Mutating a nanobody against CbpM

The target is the chaperone modulatory protein CbpM from Gammaproteobacteria.

Target sequence: MTEHYFKLSLTDICVAVRLPEAVFVELVQHDIVRPLGAEPAQWVFDTSMLAIAQRAARLHRDLELDWAAVAIVEKLIEQREQLQSENQLLRQQLDRFLDESRNF

Starting nanobody, numbered sequentially along the chain: QVQLQESGGGLVQAGGSLRLSCAASGNISRIVILGWYRQAPGKEREFVAAISISGRIEYADSVKGRFTISRDNAKNTVYLQMNSLKPEDTAVYYCASIFDKYWGQGTQVTVSS

Here is the predicted structure of the unmutated complex.
């Protein structure tokens, strides 16, 4: 609960993911994370962006992917999660409909 | 691999002040947010205050204006200045590393009326 929506600066998130600030700017440039604010000194990140940045850093380090490739992977993960959520919702709606038809 | 050591608790009269300290040691390079939680007898542990390595601060509504959190990055130590203490502030206060979920052993604060 308490870590929920804690607002992080560029310095904070870079310490958390163990990346130099210059490297982290590349994550923003590739749309891996999208902070609020016009300039790096004004950027504000939240805990969801921290989680994405941590995964991105692991992909870069462990799979030796450049940031462009990491961005593609992160986009695919987001799309898969969205589709899974929609599939779950649709299945629940279908099951409810099928249960109602079985009452005949 | 992170150790958090609290100090500064004790018994104080209502309206009084205490200052808690929390020293972090070990593999502290991952520690970005340090804070304080408290737990009164029979209650859930609740958030009190937190501060990031860059100086961003959050307080629980119940302590705003009375408590001040600060951080000395060179000493890896976080402080909680507690003013205008109330009996309702009586609890065990825990230092915590918020995202990494490291906890101190706790220090008792007792506010008598």
């Amino acid at each position: 609960m308490t870590e929920h929506y804690f607002k992080l600066s560029l310095t904070d998130i870079c310490v958390a993911v163990r990346l130099p600030e210059a490297v982290f700017v590349e994550l923003v440039q590739h749309d891996i994370v999208r902070p609020l604010g016009a300039e790096p000194a004004q950027w504000v990140f939240d805990t969801s962006m921290l989680a994405i940045a941590q995964r991105a850093a692991r992909l870069h380090r462990d799979l030796e992917l450049d940031w462009a490739a990491v961005a593609i992977v992160e986009k695919l993960i987001e799309q898969r999660e969205q589709l899974q959520s929609e599939n779950q919702l649709l299945r629940q709606q279908l099951d409810r409909f099928l249960d109602e038809s079985r009452n005949f | 691999q992170v150790q958090l050591q609290e100090s500064g608790g004790g018994l104080v009269q209502a309206g009084g002040s205490l200052r808690l300290s929390c020293a972090a040691s070990g593999n502290i390079s991952r520690i970005v947010i340090l804070g304080w939680y408290r737990q009164a007898p029979g209650k859930e542990r609740e958030f009190v205050a937190a501060i990031s390595i860059s100086g961003r601060i959050e307080y629980a509504d119940s302590v705003k204006g009375r408590f001040t959190i600060s951080r000395d990055n060179a000493k890896n130590t976080v402080y909680l200045q507690m003013n205008s203490l109330k009996p309702e502030d009586t609890a065990v206060y825990y230092c915590a590393s918020i995202f990494d979920k490291y906890w101190g052993q706790g220090t008792q604060v007792t506010v008598s009326s």

Every structure and binding outcome here comes from computation, not measurement.

1. Q: Does Ile33Arg send predicted binding up, down or leave it flat? A: Down, by a lot. Ile33, in the binder's CDR1, packs against target Phe6 and Leu8, whereas the arginine variant has no reliable pose. A long, charged side chain probably fits poorly against these hydrophobic residues. The starting design stays.

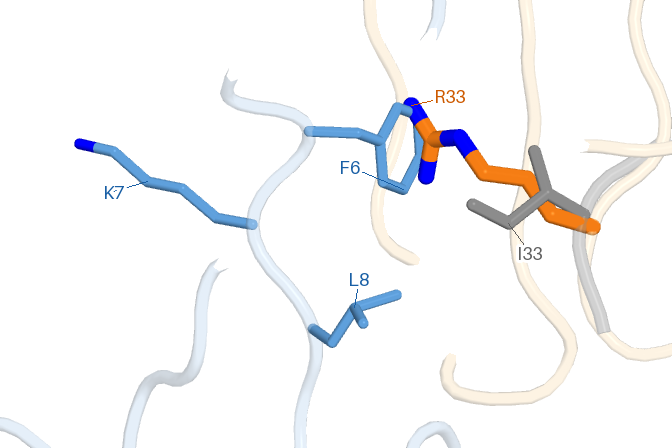
Ile33Arg is overlaid near target Phe6, Lys7 and Leu8, with the old side chain gray, the new one orange and target residues blue. These views use one predicted model apiece and draw its polar contacts as dashes; the text goes by what most predictions agree on, which may be fewer bonds.

2. Q: Does Ile98His give better predicted affinity than the best design so far? A: No, about equal affinity. In CDR3, isoleucine and histidine both rest against target Glu3, which suggests that this contact does not require an aliphatic side chain. Ile98 is kept.

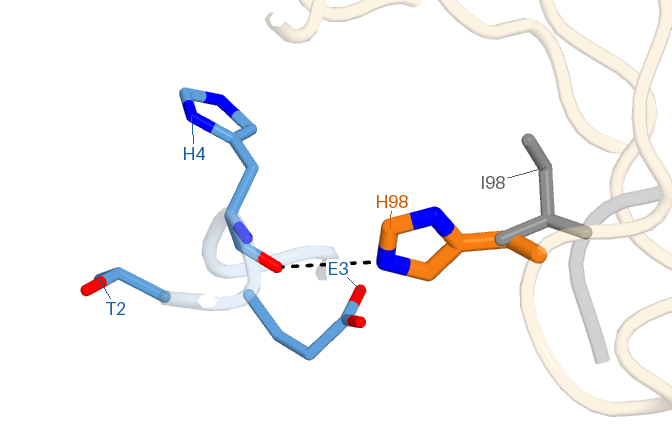
Ile98His is shown with target Thr2, Glu3 and His4.

3. Q: Would Ser52Pro/Ser54Tyr/Ile98Asn make predicted binding worse or better? A: Much worse. In CDR2, Ser52 touches target Phe6 and hydrogen-bonds to Asp12, while Ser54 bonds to target Ser9 and Asp12. Ile98 meets target Glu3. The variant cannot be placed with confidence and is dropped. Proline lacks a hydroxyl and tyrosine holds its own much farther out, so either could disrupt these bonds.

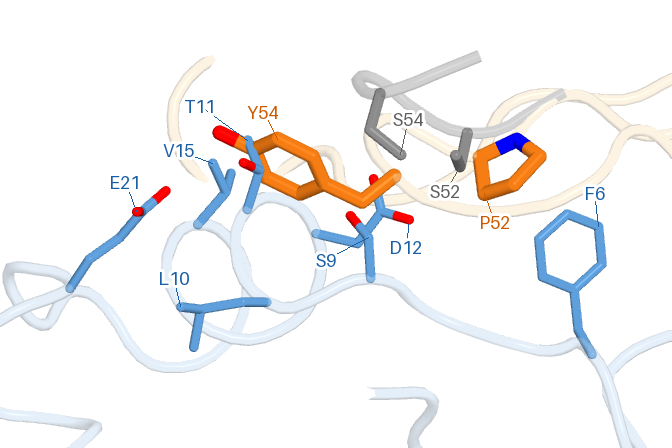
Ser52Pro and Ser54Tyr are overlaid near target Phe6, Ser9, Thr11 and Asp12.

4. Q: Could Val32Ala/Ser52Thr/Ile98Leu weaken the modelled interaction? A: Unlikely; it should stay similar. In CDR1, Ala32 keeps target Val15 and Ala16 but loses Asp12. Thr52 retains the hydrogen bond to target Asp12 but leaves Phe6, and position 98 moves from target Glu3 to Phe6. The pose shifts: the binder's framework Phe47 gains target His4 and Phe6, binder Asp100 forms a salt bridge with target Arg18, and binder Ser54 leaves target Thr11. Gains and losses seem to cancel, and the starting design remains.

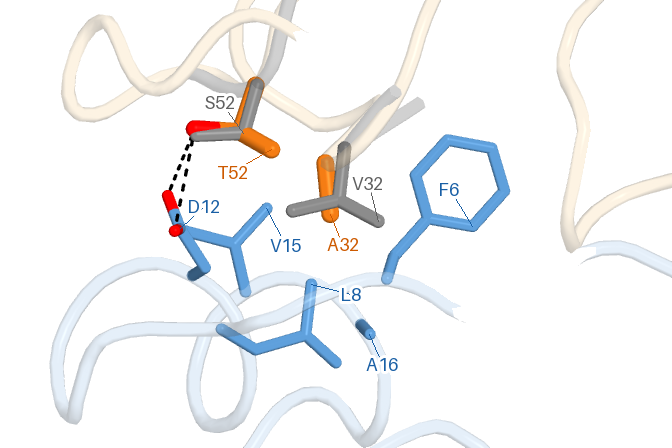
Val32Ala and Ser52Thr appear with target Phe6, Asp12, Val15 and Ala16.

5. Q: Is Asn27Tyr/Ser29Leu/Ile51Glu predicted to gain or lose affinity? A: To lose a great deal. In CDR1, Asn27 has no lasting contact and Ser29 only grazes target Val15 and Arg18, while Ile51 in CDR2 brushes target Phe6. Such light contacts do not explain why no convincing pose emerges. Glu51 might disturb the nanobody's own packing. None is kept.

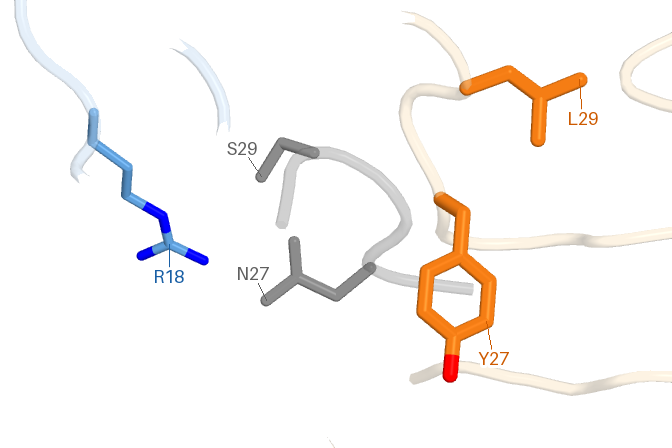
Asn27Tyr and Ser29Leu are overlaid near target Arg18.

6. Q: Is Val32Lys/Ile53Leu/Phe99Val neutral for predicted binding? A: No, it is highly detrimental. Val32 and CDR2's Ile53 lie against the target helix carrying Asp12 and Val15, and CDR3's Phe99 covers target Thr47 and Leu50. The variant finds no dependable pose and is discarded. A charge beside target Val15 and Ala16, or less bulk against Leu50, could be responsible.

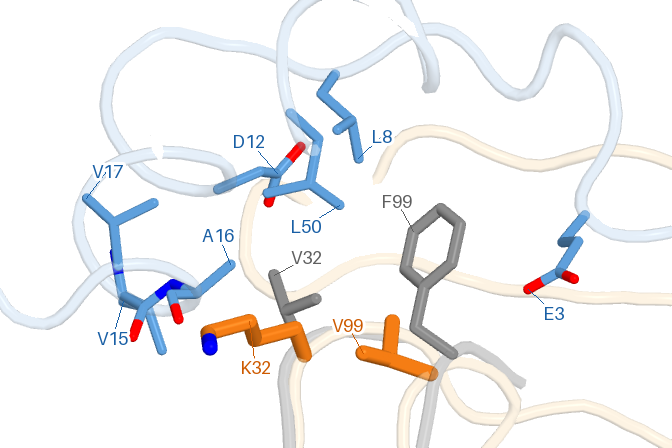
Val32Lys and Phe99Val are overlaid near target Asp12, Val15, Ala16 and Leu50.

7. Q: Up, down or flat: how does Arg30Leu/Ile53Phe/Ser54Asn affect predicted binding? A: Sharply down. Leu30 removes a CDR1 positive charge from beside target Arg18, and Phe53 offers a hydrophobic ring in place of the isoleucine on target Val15, yet the pose becomes uncertain. Asparagine, though polar, may not reproduce Ser54's bonds to target Ser9 and Asp12. The set is dropped.

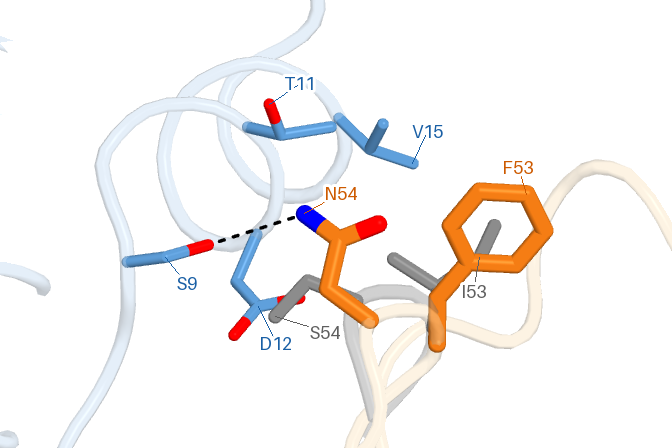
Ile53Phe and Ser54Asn are drawn with target Ser9, Thr11, Asp12 and Val15.

8. Q: Does Ile53Trp give better modelled affinity than the best design so far? A: Yes, better affinity. Isoleucine packs on target Asp12 and Val15. Tryptophan keeps Val15, reaches target Thr11 and makes a backbone hydrogen bond to Asp12. Its broad ring probably covers this helix more fully. Trp53 is carried forward.

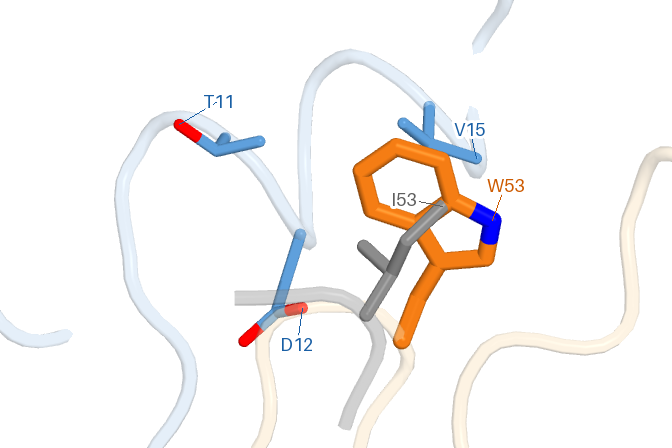
Ile53Trp is shown with target Thr11, Asp12 and Val15.

9. Q: Would Ala50Gly/Ser54Leu/Ile57Phe make modelled binding worse or better? A: Far worse. Within CDR2, Gly50 removes the methyl group that meets target Phe6, and Leu54 removes the hydroxyl that bonds to target Ser9 and Asp12. Ile57 has no consistent contact to lose. Either of the first two changes might explain why no reliable pose remains. None is adopted.

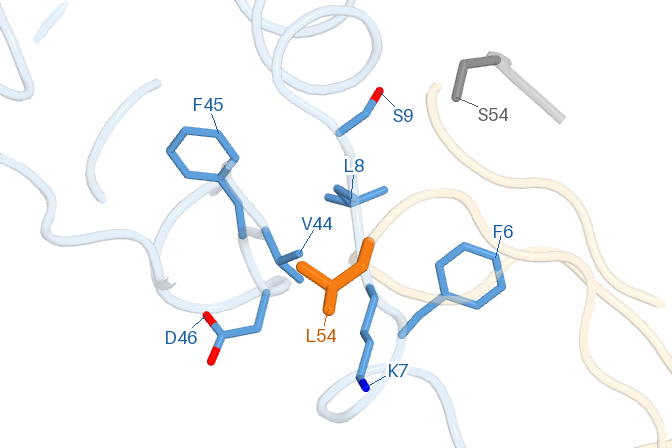
Ser54Leu is overlaid near target Phe6, Lys7, Leu8 and Ser9.

10. Q: Could Ile33Leu/Arg56Ile/Glu58Asp weaken the predicted interaction? A: Unlikely; it should strengthen it. Leu33 stays on target Phe6 but leaves Leu8. In CDR2, position 56 goes from target Phe6 and Leu8 to Lys7, Leu8 and Ser9, and position 58 trades Phe6 for a hydrogen bond to target His4. Binder Phe47 and Ile98 gain Phe6, and Phe47 also meets His4, though binder Ser52, Trp53 and Ile98 lose target Phe6, Thr11 and Glu3 respectively. The binder seems to fit the target's N-terminal loop better, but no single mutation can be credited. All three are carried forward.

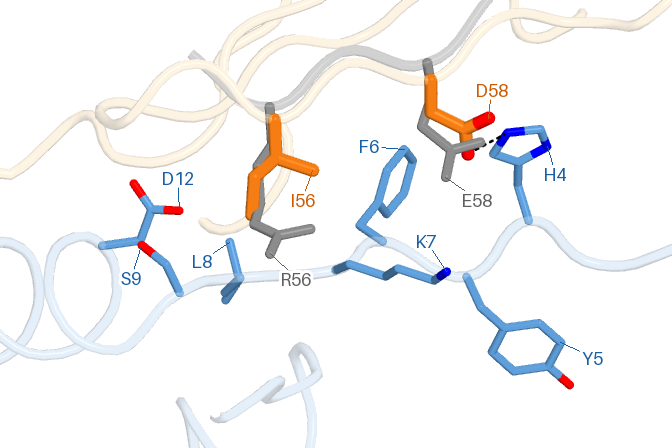
Arg56Ile and Glu58Asp appear with the target stretch from His4 to Ser9.

11. Q: Is Trp53Val expected to gain or lose affinity? A: To lose affinity. Valine preserves the backbone bond to target Asp12 and packs on Asp12 and Val15, so the contacts alone do not explain the decline. Tryptophan's advantage over both valine and isoleucine suggests that a large surface matters here. Trp53 stays.

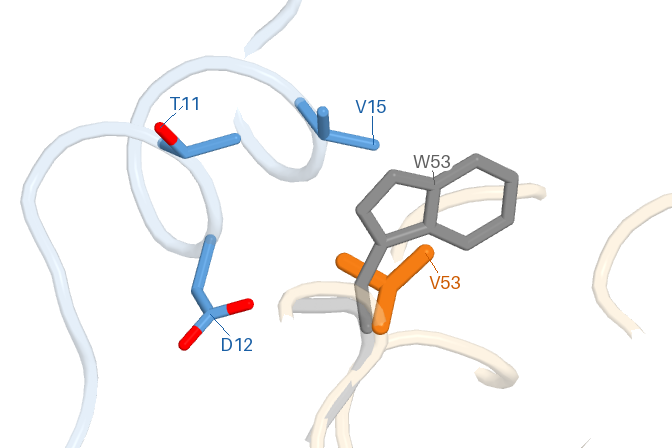
Trp53Val is drawn with target Thr11, Asp12 and Val15.

12. Q: Is Ser29Ile/Arg30Gly/Leu34Ile neutral for modelled binding? A: No, it is beneficial. None of these CDR1 positions makes a lasting contact beforehand. Ile29 now packs against target Ala16, Leu50 and Gln54, while Gly30 and Ile34 stay off the target. Binder Ile28 gains target Ala16, and binder Phe99 gives up target Thr47 and Gln54. Hydrophobic packing across the two target helices is a plausible cause, though the other mutations may help by reshaping the loop. All three are carried forward.

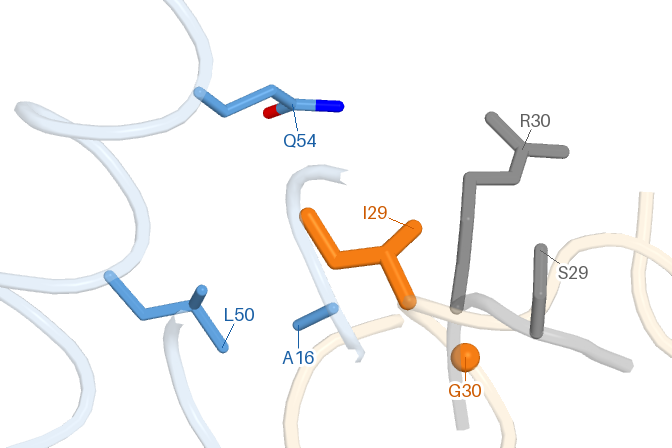
Ser29Ile and Arg30Gly are overlaid near target Ala16, Leu50 and Gln54.

13. Q: Does Ser54Lys/Asp58Asn/Phe99Tyr move predicted binding up, down or not at all? A: Steeply down. Lys54 replaces the serine bonded to target Ser9 and Asp12, Asn58 removes the charge beside target His4, and Tyr99 adds a hydroxyl to the ring on target Leu50 and Ala51. No trustworthy pose results, so the variant is dropped. Lysine could pair with Asp12 in principle, but may be too long for this site.

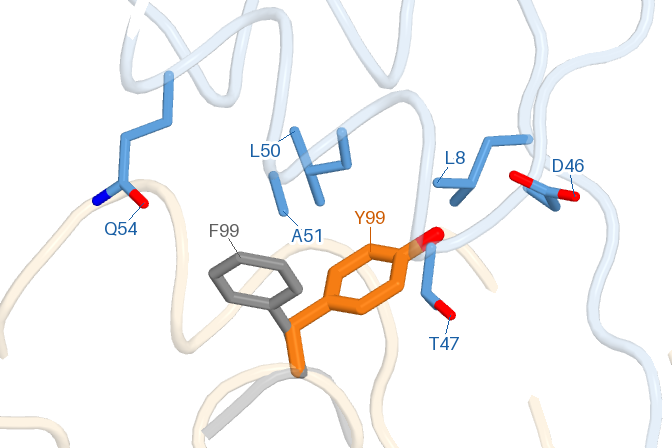
Phe99Tyr is overlaid near target Thr47, Leu50, Ala51 and Gln54.

14. Q: Does Trp53Phe/Asp58Thr/Ile98Thr give better predicted affinity than the best design so far? A: No, much poorer affinity. Phe53 keeps tryptophan's contacts with target Asp12 and Val15. Thr58, however, loses the hydrogen bond to target His4 and only skims that loop, and Thr98 leaves target Phe6 and just grazes Leu50. These losses probably matter, and the smaller ring at 53 may contribute. None is kept.

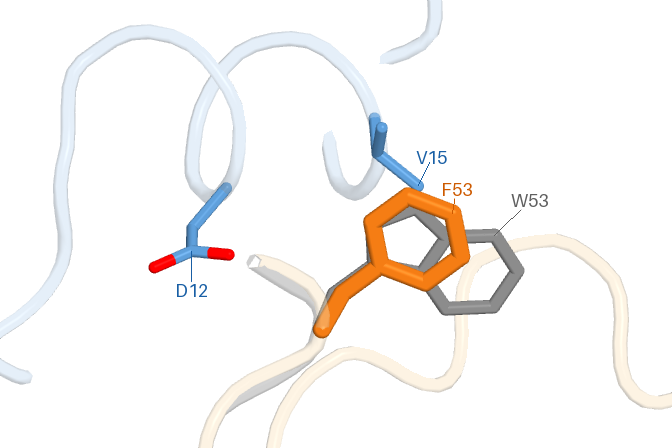
Trp53Phe is shown with target Asp12 and Val15.

15. Q: Would Ile28Glu/Ile29Trp/Ser54Lys make computed binding worse or better? A: Much worse. Ile28 packs on target Val15, Ala16 and Arg18, and Ile29 on target Ala16, Leu50 and Gln54. Glutamate brings charge to a partly hydrophobic patch, tryptophan may crowd it, and lysine again replaces Ser54's hydroxyl. Any of these could account for the unresolved pose, and the set is discarded.

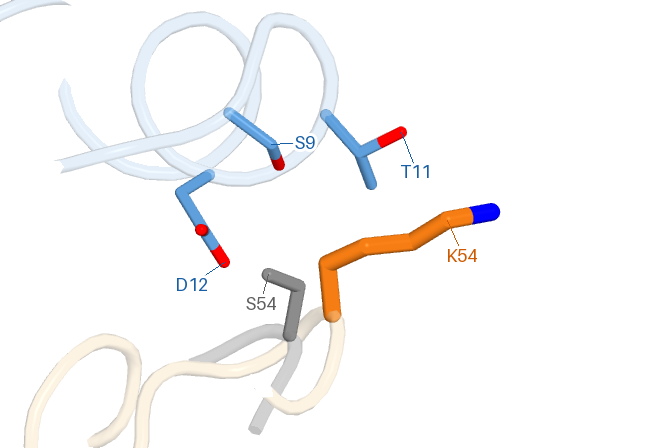
Ser54Lys is drawn with target Ser9, Thr11 and Asp12.

16. Q: Could Ser54Ile/Ile56Val/Asp58Gly weaken the modelled interaction? A: Yes, it likely weakens it greatly. The side chains bonding to target Ser9, Asp12 and His4 are replaced, and the one lying along target Lys7, Leu8 and Ser9 is shortened. The variant has no reliable placement, plausibly because CDR2 loses several holds at once. The best design so far stands.

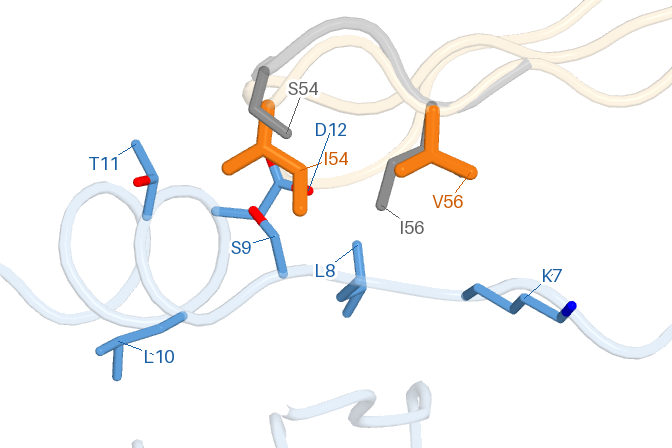
Ser54Ile and Ile56Val are overlaid near the target stretch from Lys7 to Asp12.

17. Q: Is Ile29Leu/Asp58Tyr/Phe99Ile predicted to gain or lose affinity? A: To lose affinity. Leu29 keeps target Leu50 and Gln54 but misses Ala16, and Ile99 keeps Leu50 but misses target Ala51. Tyr58 exchanges the bond to target His4 for packing on Phe6 and a bond to the Lys7 backbone. Binder Leu33 and Ile56 also lose target Leu8 and Lys7 respectively. Tyrosine's new contacts apparently do not offset the thinner packing, and none of the mutations is kept.

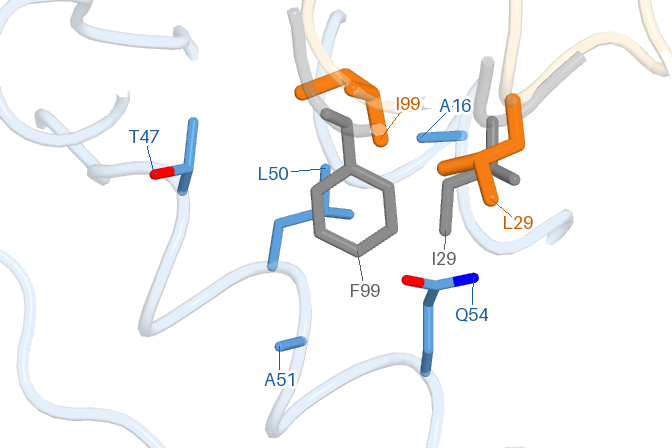
Ile29Leu and Phe99Ile appear with target Ala16, Leu50, Ala51 and Gln54.

18. Q: Is Asp58Glu neutral for predicted binding? A: Yes, about neutral. Glutamate keeps the hydrogen bond to target His4 and also packs against it, so either acid seems to serve. This suggests that the gain in trial 10 owes more to the mutations at 33 and 56. Asp58 stays.

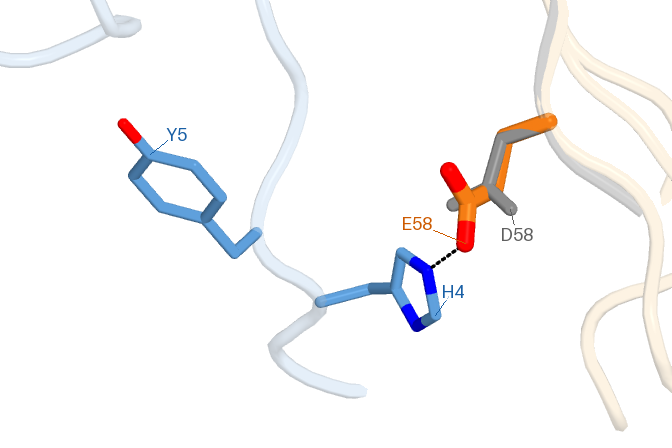
Asp58Glu is shown with target His4 and Tyr5.

19. Q: Up, down or flat: how does Ser52Thr/Ser54Arg/Ile98Tyr affect predicted binding? A: Far down. The serines at 52 and 54 both bond to target Asp12, and Ile98 rests on target Phe6. The variant yields no convincing pose and is dropped. Since Thr52 keeps its bond in trial 4, the bulkier Arg54 and Tyr98 are the likelier causes.

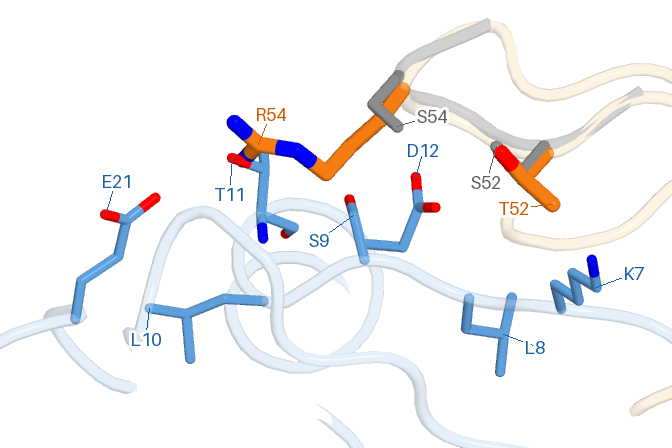
Ser52Thr and Ser54Arg are overlaid near target Ser9, Thr11 and Asp12.

The best design overall comes from trial 12 and carries Ser29Ile/Arg30Gly/Ile33Leu/Leu34Ile/Ile53Trp/Arg56Ile/Glu58Asp. Its interface is modelled with confidence, and it is predicted to bind far better than the starting nanobody.

Final sequence: QVQLQESGGGLVQAGGSLRLSCAASGNIIGIVLIGWYRQAPGKEREFVAAISWSGIIDYADSVKGRFTISRDNAKNTVYLQMNSLKPEDTAVYYCASIFDKYWGQGTQVTVSS

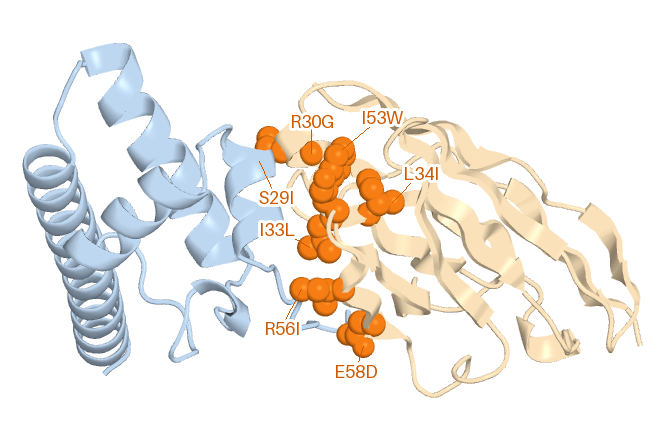
The whole final complex shows the target in pale blue, the binder in pale orange and the mutated side chains as orange spheres.

Against CbpM, the predictions favor hydrophobic packing around a compact polar anchor. The anchor is binder Ser52 and Ser54, which hydrogen-bond to target Asp12, with Ser54 also bonding to Ser9. Every variant replacing Ser54 loses its pose, although each carries other mutations too. Next to it, tryptophan at binder position 53 does better on target Val15 than isoleucine or valine.

Along the target's N-terminal loop, the predictions favor nonpolar binder residues around Phe6: Leu33, Phe47, Ala50 and Ile98. Binder Ile56 lies along target Lys7 to Ser9, and either acid at binder position 58 suits target His4. On the helices, the favored design uses Ile28, Ile29, Val32 and Phe99 to cover target Val15, Ala16, Leu50, Ala51 and Gln54.

The clearest thing to avoid is arginine at binder position 33. With less certainty, because the mutations come in groups, the predictions also disfavor larger side chains at 54, charges at 28 or 32, and smaller side chains at 99.